The binder covers a helical surface on a bacterial redox protein, where isoleucine, methionine and tyrosine side chains form an oily patch bordered by histidine, lysine and arginine.

Target sequence: MATITATYLGDLRVESVHVASGARLITDAPVDNNGKGEGFSPTDLCATALASCAMTIIGIYGKMHDVDVTGTSIEVTKTMSANPRRIGKLEVVFTMPDREYTDKQKTMIERAAHTCPVHLSLHPDVEQVFTFHWKR

Starting binder, a nanobody: QVQLAETGGGLVQPGGARTLSCAASESIEDFFLTGWYRQAPGKPRELVAEILINDATNYGDSLKGRFTISRDNAANTVNLQMNNLAPEDTALYYCNAAAWKGDNFYQYWGQGTQVTVSS

Computed backbone of the complex, before any changes:
């Protein structure tokens, strides 16, 4: 069974379907690559996958240890490299909720983020930078 | 189905040392997290130690640096070295692991091994 099916819609757009759930996603080329810039590009999906994967692991770790990370916000900056065109750097900034966390909780949450499967799967030349803003 | 088996429990005198060992039916290198919990009679289960797939470690607050968790990939075990044991360390010690199976995240528990520190 395929995990994903996809269809080229023309105009540099691709629709992908997650087979098990029916969820849909459309990618579009960025404006600087002759797209409309109205949605996610394929490399934007890589950036998003890294951020959401790391956040999921943080959430799982939190649940296992009764540490509430609900309300964490995330900003991702994607920087492209050349020769060939590829993702060079993904900077993921986590702004943690305004709650008290112990130093041990902070340390383990930050280390857990680096265990996520997407982080481990990206090419080693992609620089991945995780930054945490702790309010307390 | 992942199975976890604890060994190394038993009776020990105060001040003594013990190593608990947790053997897994699958490679421990695939586990996101492996750890040890303990439960004394009439008390809630508490974290003793845990080690993540990237070797980050965490310890329960009450252990005062007396316990060390380590992973032995060759033996496929996660070990808990316990030093300077005291009667308050008497408990049933459980091995715990967490892993992805396909798209799902599961936790697994051993049956436990009893450590009894004589007073």
């Amino acid at each position: 069974m395929a995990t994903i099916t996809a269809t080229y819609l023309g105009d540099l757009r691709v629709e992908s379907v997650h087979v098990a759930s029916g969820a849909r996603l459309i990618t579009d080329a960025p404006v600087d690559n002759n797209g409309k810039g109205e949605g996610f590009s394929p490399t934007d999906l890589c950036a998003t996958a890294l951020a959401s994967c790391a956040m999921t692991i943080i959430g799982i770790y939190g649940k296992m240890h009764d540490v509430d990370v609900t309300g964490t916000s995330i900003e991702v900056t994607k920087t492209m490299s050349a020769n060939p065109r590829r993702i060079g750097k993904l900077e993921v900034v986590f702004t943690m909720p305004d709650r008290e966390y112990t130093d041990k909780q902070k340390t383990m949450i930050e280390r857990a983020a680096h265990t996520c499967p997407v982080h481990l799967s990206l090419h080693p030349d992609v620089e991945q930078v995780f930054t945490f803003h702790w309010k307390r | 189905q992942v199975q976890l088996a604890e060994t190394g429990g038993g009776l020990v005198q105060p001040g003594g040392a013990r190593t608990l060992s947790c053997a897994a039916s699958e490679s421990i290198e695939d586990f996101f997290l492996t750890g040890w919990y303990r439960q004394a009679p009439g008390k809630p289960r508490e974290l003793v130690a845990e080690i993540l797939i990237n070797d980050a470690t965490n310890y329960g607050d009450s252990l005062k640096g007396r316990f060390t968790i380590s992973r032995d990939n060759a033996a496929n075990t996660v070990n808990l070295q316990m030093n300077n044991l005291a009667p308050e360390d008497t408990a049933l010690y459980y091995c715990n692991a967490a892993a992805w199976k396909g798209d799902n995240f599961y936790q697994y528990w051993g049956q436990g091994t009893q450590v009894t520190v004589s007073s």

The surface spans target residues I57 to H65 and K104 to T115, with each chain numbered sequentially rather than by an antibody scheme. All structures and binding outcomes here are computed, not measured.

## Mutant 1

Q: Is I53M/W100F likely to strengthen binding?

A: Yes, likely. In CDR2, M53 rests on target T115 as isoleucine did, and in CDR3, F100 keeps tryptophan's contacts with target I57 and I60. A smaller ring seems sufficient for these oily partners, but the unchanged contacts leave the source of the gain unclear. Both edits enter the running best.

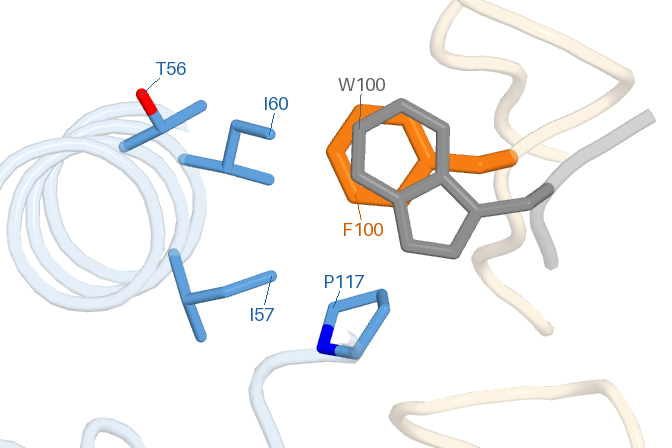
W100F beside target I57 and I60, with the old side chain gray, the new one orange and target residues blue. These views use one predicted model apiece and draw its polar contacts as dashes; the text counts only contacts that most of the models share.

## Mutant 2

Q: Could F32Y/N96L give the binder a tighter hold on the target?

A: No, the predicted hold is looser. In CDR1, tyrosine keeps target I57 but trades I60 and M64 for T115. Position 96 in CDR3 only grazes target M64 either way. The added hydroxyl may draw the ring off the oily patch, though neither edit is tested alone.

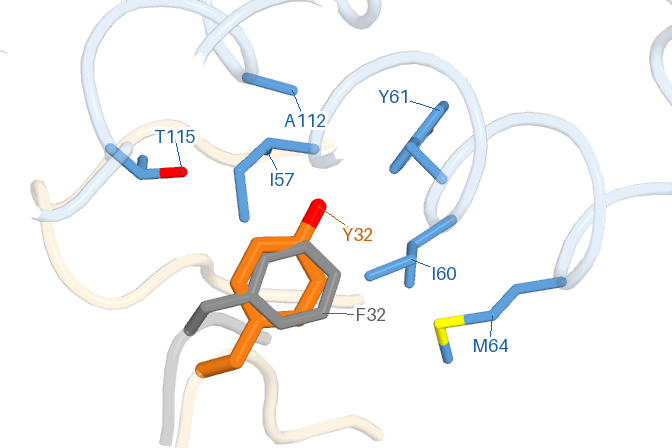
F32Y among target I57, I60, M64 and T115.

## Mutant 3

Q: Would you expect N58A/A99V to loosen the binder's hold?

A: No, it is predicted to tighten it. In CDR2, A58 keeps asparagine's contact with target M108 and adds K104, while position 99 in CDR3 has no lasting contact before or after. A small nonpolar group may sit better against methionine, but V99 could also help indirectly. Both edits are carried forward.

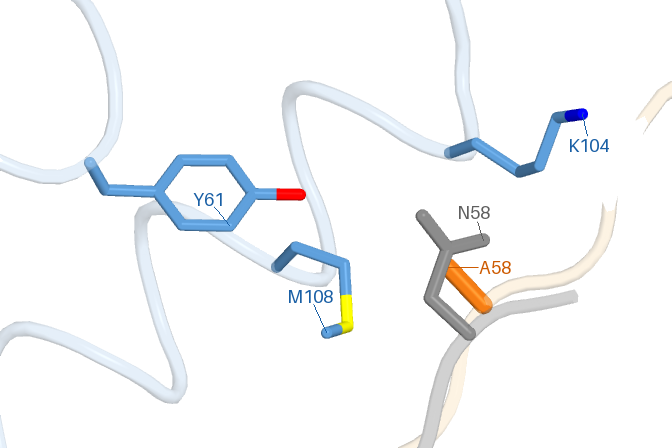
N58A near target K104 and M108.

## Mutant 4

Q: Is L52E predicted to be a gain-of-affinity edit?

A: No, predicted affinity falls sharply. The CDR2 leucine nestles against target M108, R111 and A112, and with glutamate no reliable bound structure emerges. Despite the nearby arginine, this site probably tolerates a partly buried charge poorly.

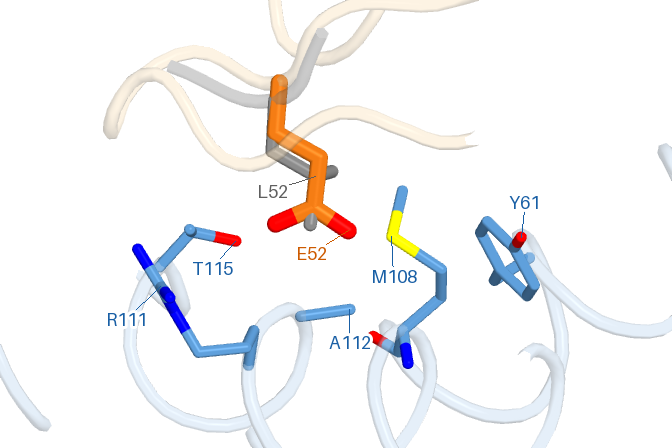
L52E near target M108, R111 and A112.

## Mutant 5

Q: Is L52W/Y59W likely to strengthen binding?

A: No, it probably weakens it greatly. The mutant has no convincing placement on the target. Tryptophan may be too bulky for leucine's niche by target M108 and A112. Binder Y59, also in CDR2, hydrogen-bonds to target K104 through its backbone, which tryptophan could in principle still do, but either edit may be responsible.

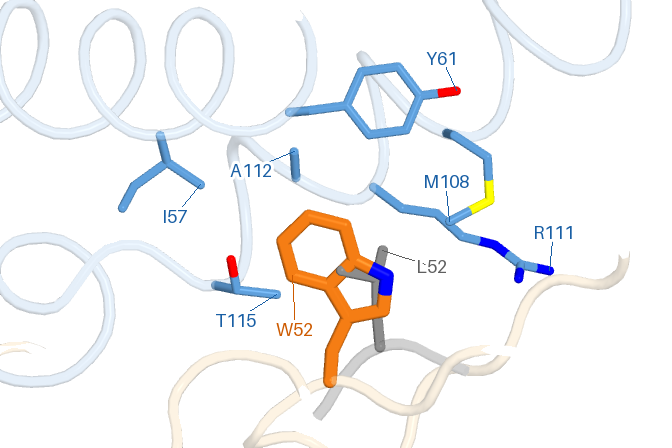
L52W near target M108, R111 and A112.

## Mutant 6

Q: Could L33Y give the binder a tighter hold?

A: No, the modelled hold is looser. Leucine in CDR1 lies against target Y61 and M64, whereas tyrosine touches M64 and H65. The neighboring binder F32 also loses target M64 and A112 while gaining T115, suggesting that the larger ring disturbs the local fit.

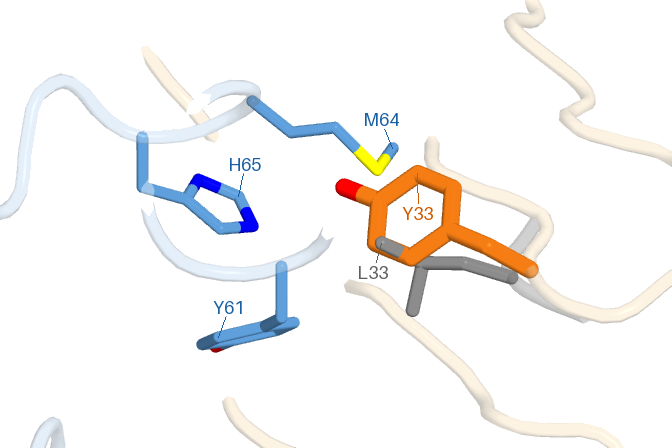
L33Y beside target Y61, M64 and H65.

## Mutant 7

Q: Would you expect F32Y/L52M to loosen the binder's hold?

A: No, the predicted hold is about the same. Y32 keeps target I57, M64 and A112, adds I60 and hydrogen-bonds to the I57 backbone. Flexible, nonpolar M52 keeps target R111 and A112 but exchanges M108 for Y61 and T115. The extra contacts bring no net gain, and the running best stays.

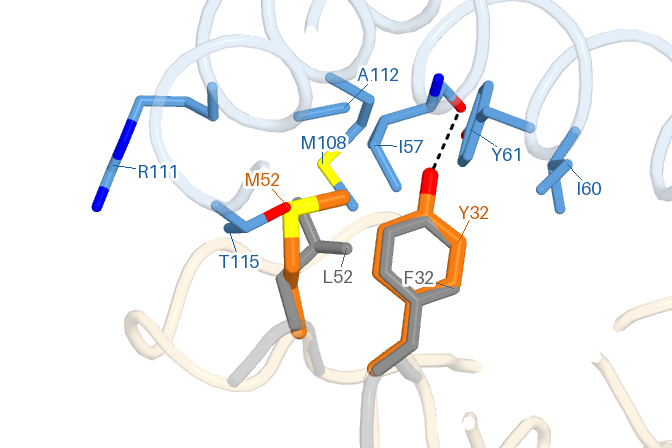
F32Y/L52M among target I57, I60, Y61, R111, A112 and T115.

## Mutant 8

Q: Is F100L predicted to be a gain-of-affinity edit?

A: No, predicted affinity drops. Phenylalanine spans target I57 and I60, but leucine reaches only I60. Both side chains are hydrophobic, so the ring's reach and broad face are probably what count.

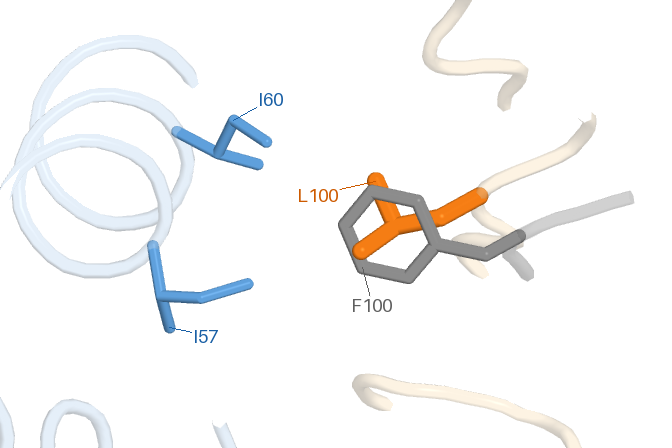
F100L beside target I57 and I60.

## Mutant 9

Q: Is E50L/F105Y likely to strengthen binding?

A: No, it probably weakens it severely, and the bound arrangement becomes uncertain. In CDR2, E50 hydrogen-bonds to target Y61 and H65, which leucine's side chain cannot do. In CDR3, F105 lies on target I60 and M64, where a hydroxyl may be unwelcome. The two effects cannot be separated here.

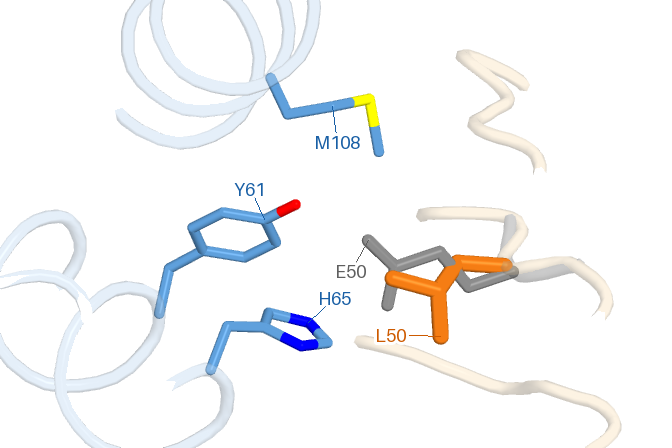
E50L near target Y61, H65 and M108, with the mutant laid onto the earlier design's pose.

## Mutant 10

Q: Could A58V/F100V give the binder a tighter hold?

A: No, the predicted hold is far looser. V58 touches target K104 and M108 as alanine does, but V100 loses target I57 and keeps only I60, echoing F100L. Binder L52 and N54 also lose contacts with target R111, so the extra bulk at 58 may be shifting CDR2 as well.

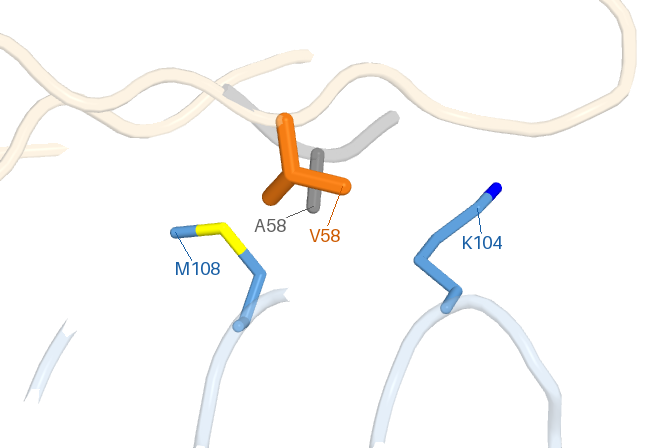
A58V beside target K104 and M108.

## Mutant 11

Q: Would you expect E50S to loosen the binder's hold?

A: Yes, it is predicted to loosen it greatly, leaving no dependable model of the complex. Serine is polar, but it is uncharged and probably too short to bridge target Y61 and H65 as glutamate does.

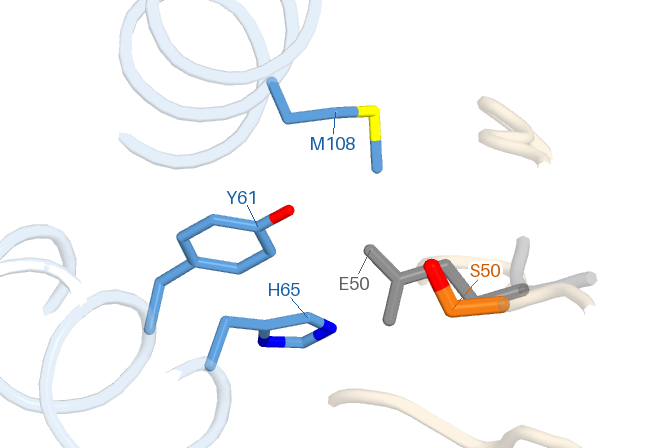
E50S near target Y61, H65 and M108.

## Mutant 12

Q: Is F32W predicted to be a gain-of-affinity edit?

A: Yes, predicted affinity improves. Tryptophan keeps target I57 and M64, gives up A112, adds I60 and Y61, and hydrogen-bonds to T115. Its double ring appears to cover more of the oily patch while offering an NH to the threonine. The edit joins the running best.

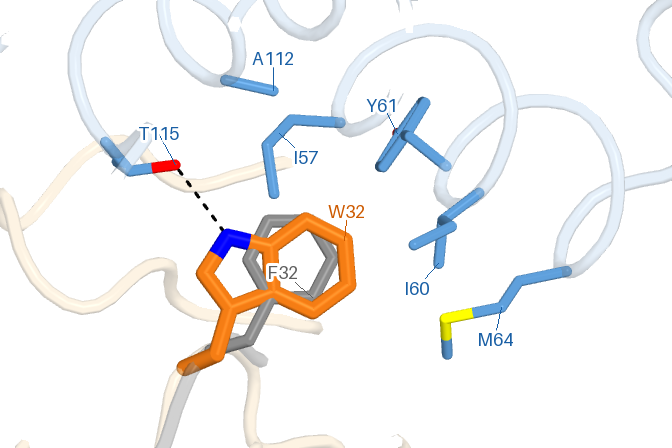
F32W among target I57, I60, Y61, M64 and T115.

## Mutant 13

Q: Is A56S/F105H likely to strengthen binding?

A: No, it probably weakens it. In CDR2, S56 retains alanine's contacts with target M108 and R111, while H105 keeps target I60 but loses M64. The binder N54 backbone also loses its hydrogen bond to target R111. Both edits add polarity against largely nonpolar surfaces, so either could be costly.

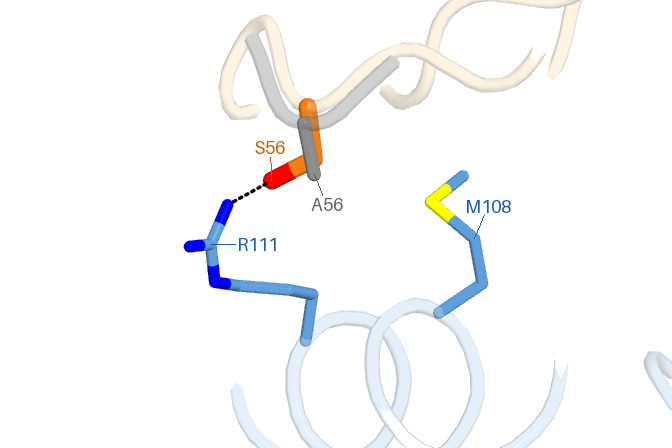
A56S beside target M108 and R111.

## Mutant 14

Q: Could L52E/T57F give the binder a tighter hold?

A: No, the computed hold is much looser. E52 touches only target T115, abandoning leucine's three partners. In CDR2, F57 leans on target R111, where threonine only brushed M108, and binder N54 loses contacts with R111 and T115. The new ring does not rescue L52E, which also fares badly alone.

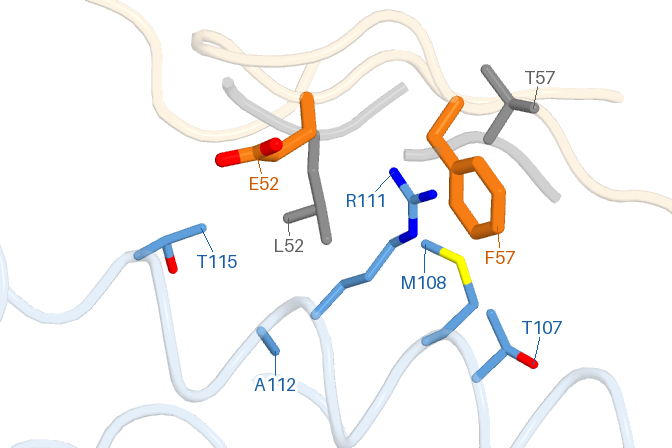
L52E/T57F near target M108, R111, A112 and T115.

## Mutant 15

Q: Would you expect L33I/A56L to loosen the binder's hold?

A: Yes, the predicted hold loosens a great deal. I33 keeps target Y61 and M64, but L56 loses M108 and retains only R111. Binder E50, L52 and N54 each lose a contact too. Crowding at 56 is a plausible cause, although isoleucine's different branching at 33 may contribute.

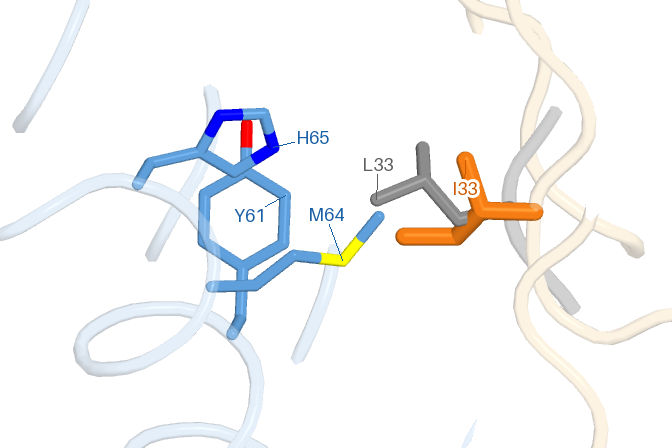
L33I beside target Y61, M64 and H65.

## Mutant 16

Q: Is E50Q predicted to be a gain-of-affinity edit?

A: No, predicted affinity falls steeply. Glutamine still hydrogen-bonds to target Y61 and H65, though it packs less against H65, and binder A56 loses target M108. These small shifts hardly explain so large a drop. Together with E50S, the result suggests that the negative charge matters, perhaps by strengthening those hydrogen bonds.

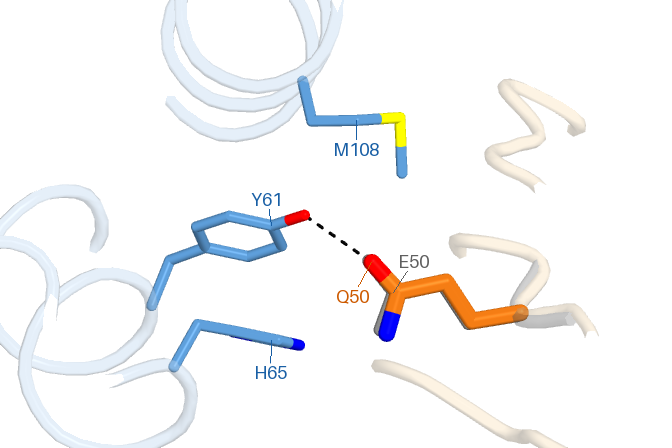
E50Q beside target Y61, H65 and M108.

## What the target wants

The best design overall is mutant 12, carrying F32W/I53M/N58A/A99V/W100F. It is predicted to bind far better than the starting nanobody, and its interface is modelled with confidence.

Final sequence: QVQLAETGGGLVQPGGARTLSCAASESIEDFWLTGWYRQAPGKPRELVAEILMNDATAYGDSLKGRFTISRDNAANTVNLQMNNLAPEDTALYYCNAAVFKGDNFYQYWGQGTQVTVSS

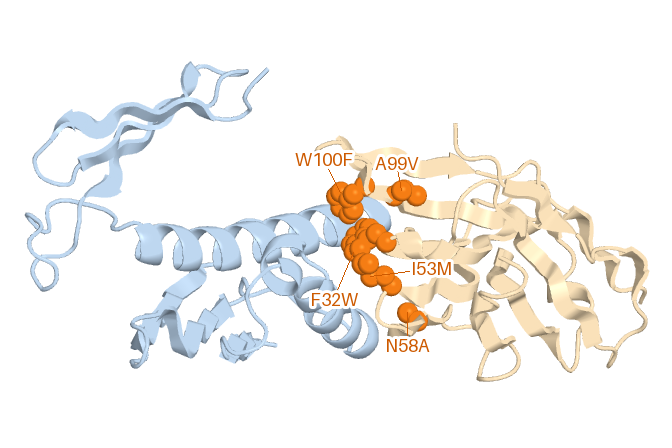
The whole final complex, with the target pale blue, the binder pale orange and side chains that differ from the start as orange spheres.

The predictions favor aromatic cover for target I57, I60 and M64: tryptophan at binder position 32, which also hydrogen-bonds to target T115, and phenylalanine at 100 and, less certainly, 105. They favor leucine at binder 33 and glutamate at 50, the latter facing target Y61 and H65.

Along target M108 to A112, they favor a medium nonpolar side chain at binder 52, with alanines at 56 and 58, although those two are only varied alongside other edits. Binder M53 and N54 rest on target T115, and the hydrogen bonds from N54 to target R111 and the salt bridge from framework D61 to target K104 complete the modelled interface.

The predictions argue against removing the charge at binder 50, placing glutamate at 52 or tyrosine at 33, and swapping the ring at 100 for a smaller aliphatic group. More tentatively, they disfavor added bulk at 52, 56 and 58 and added polarity at 105.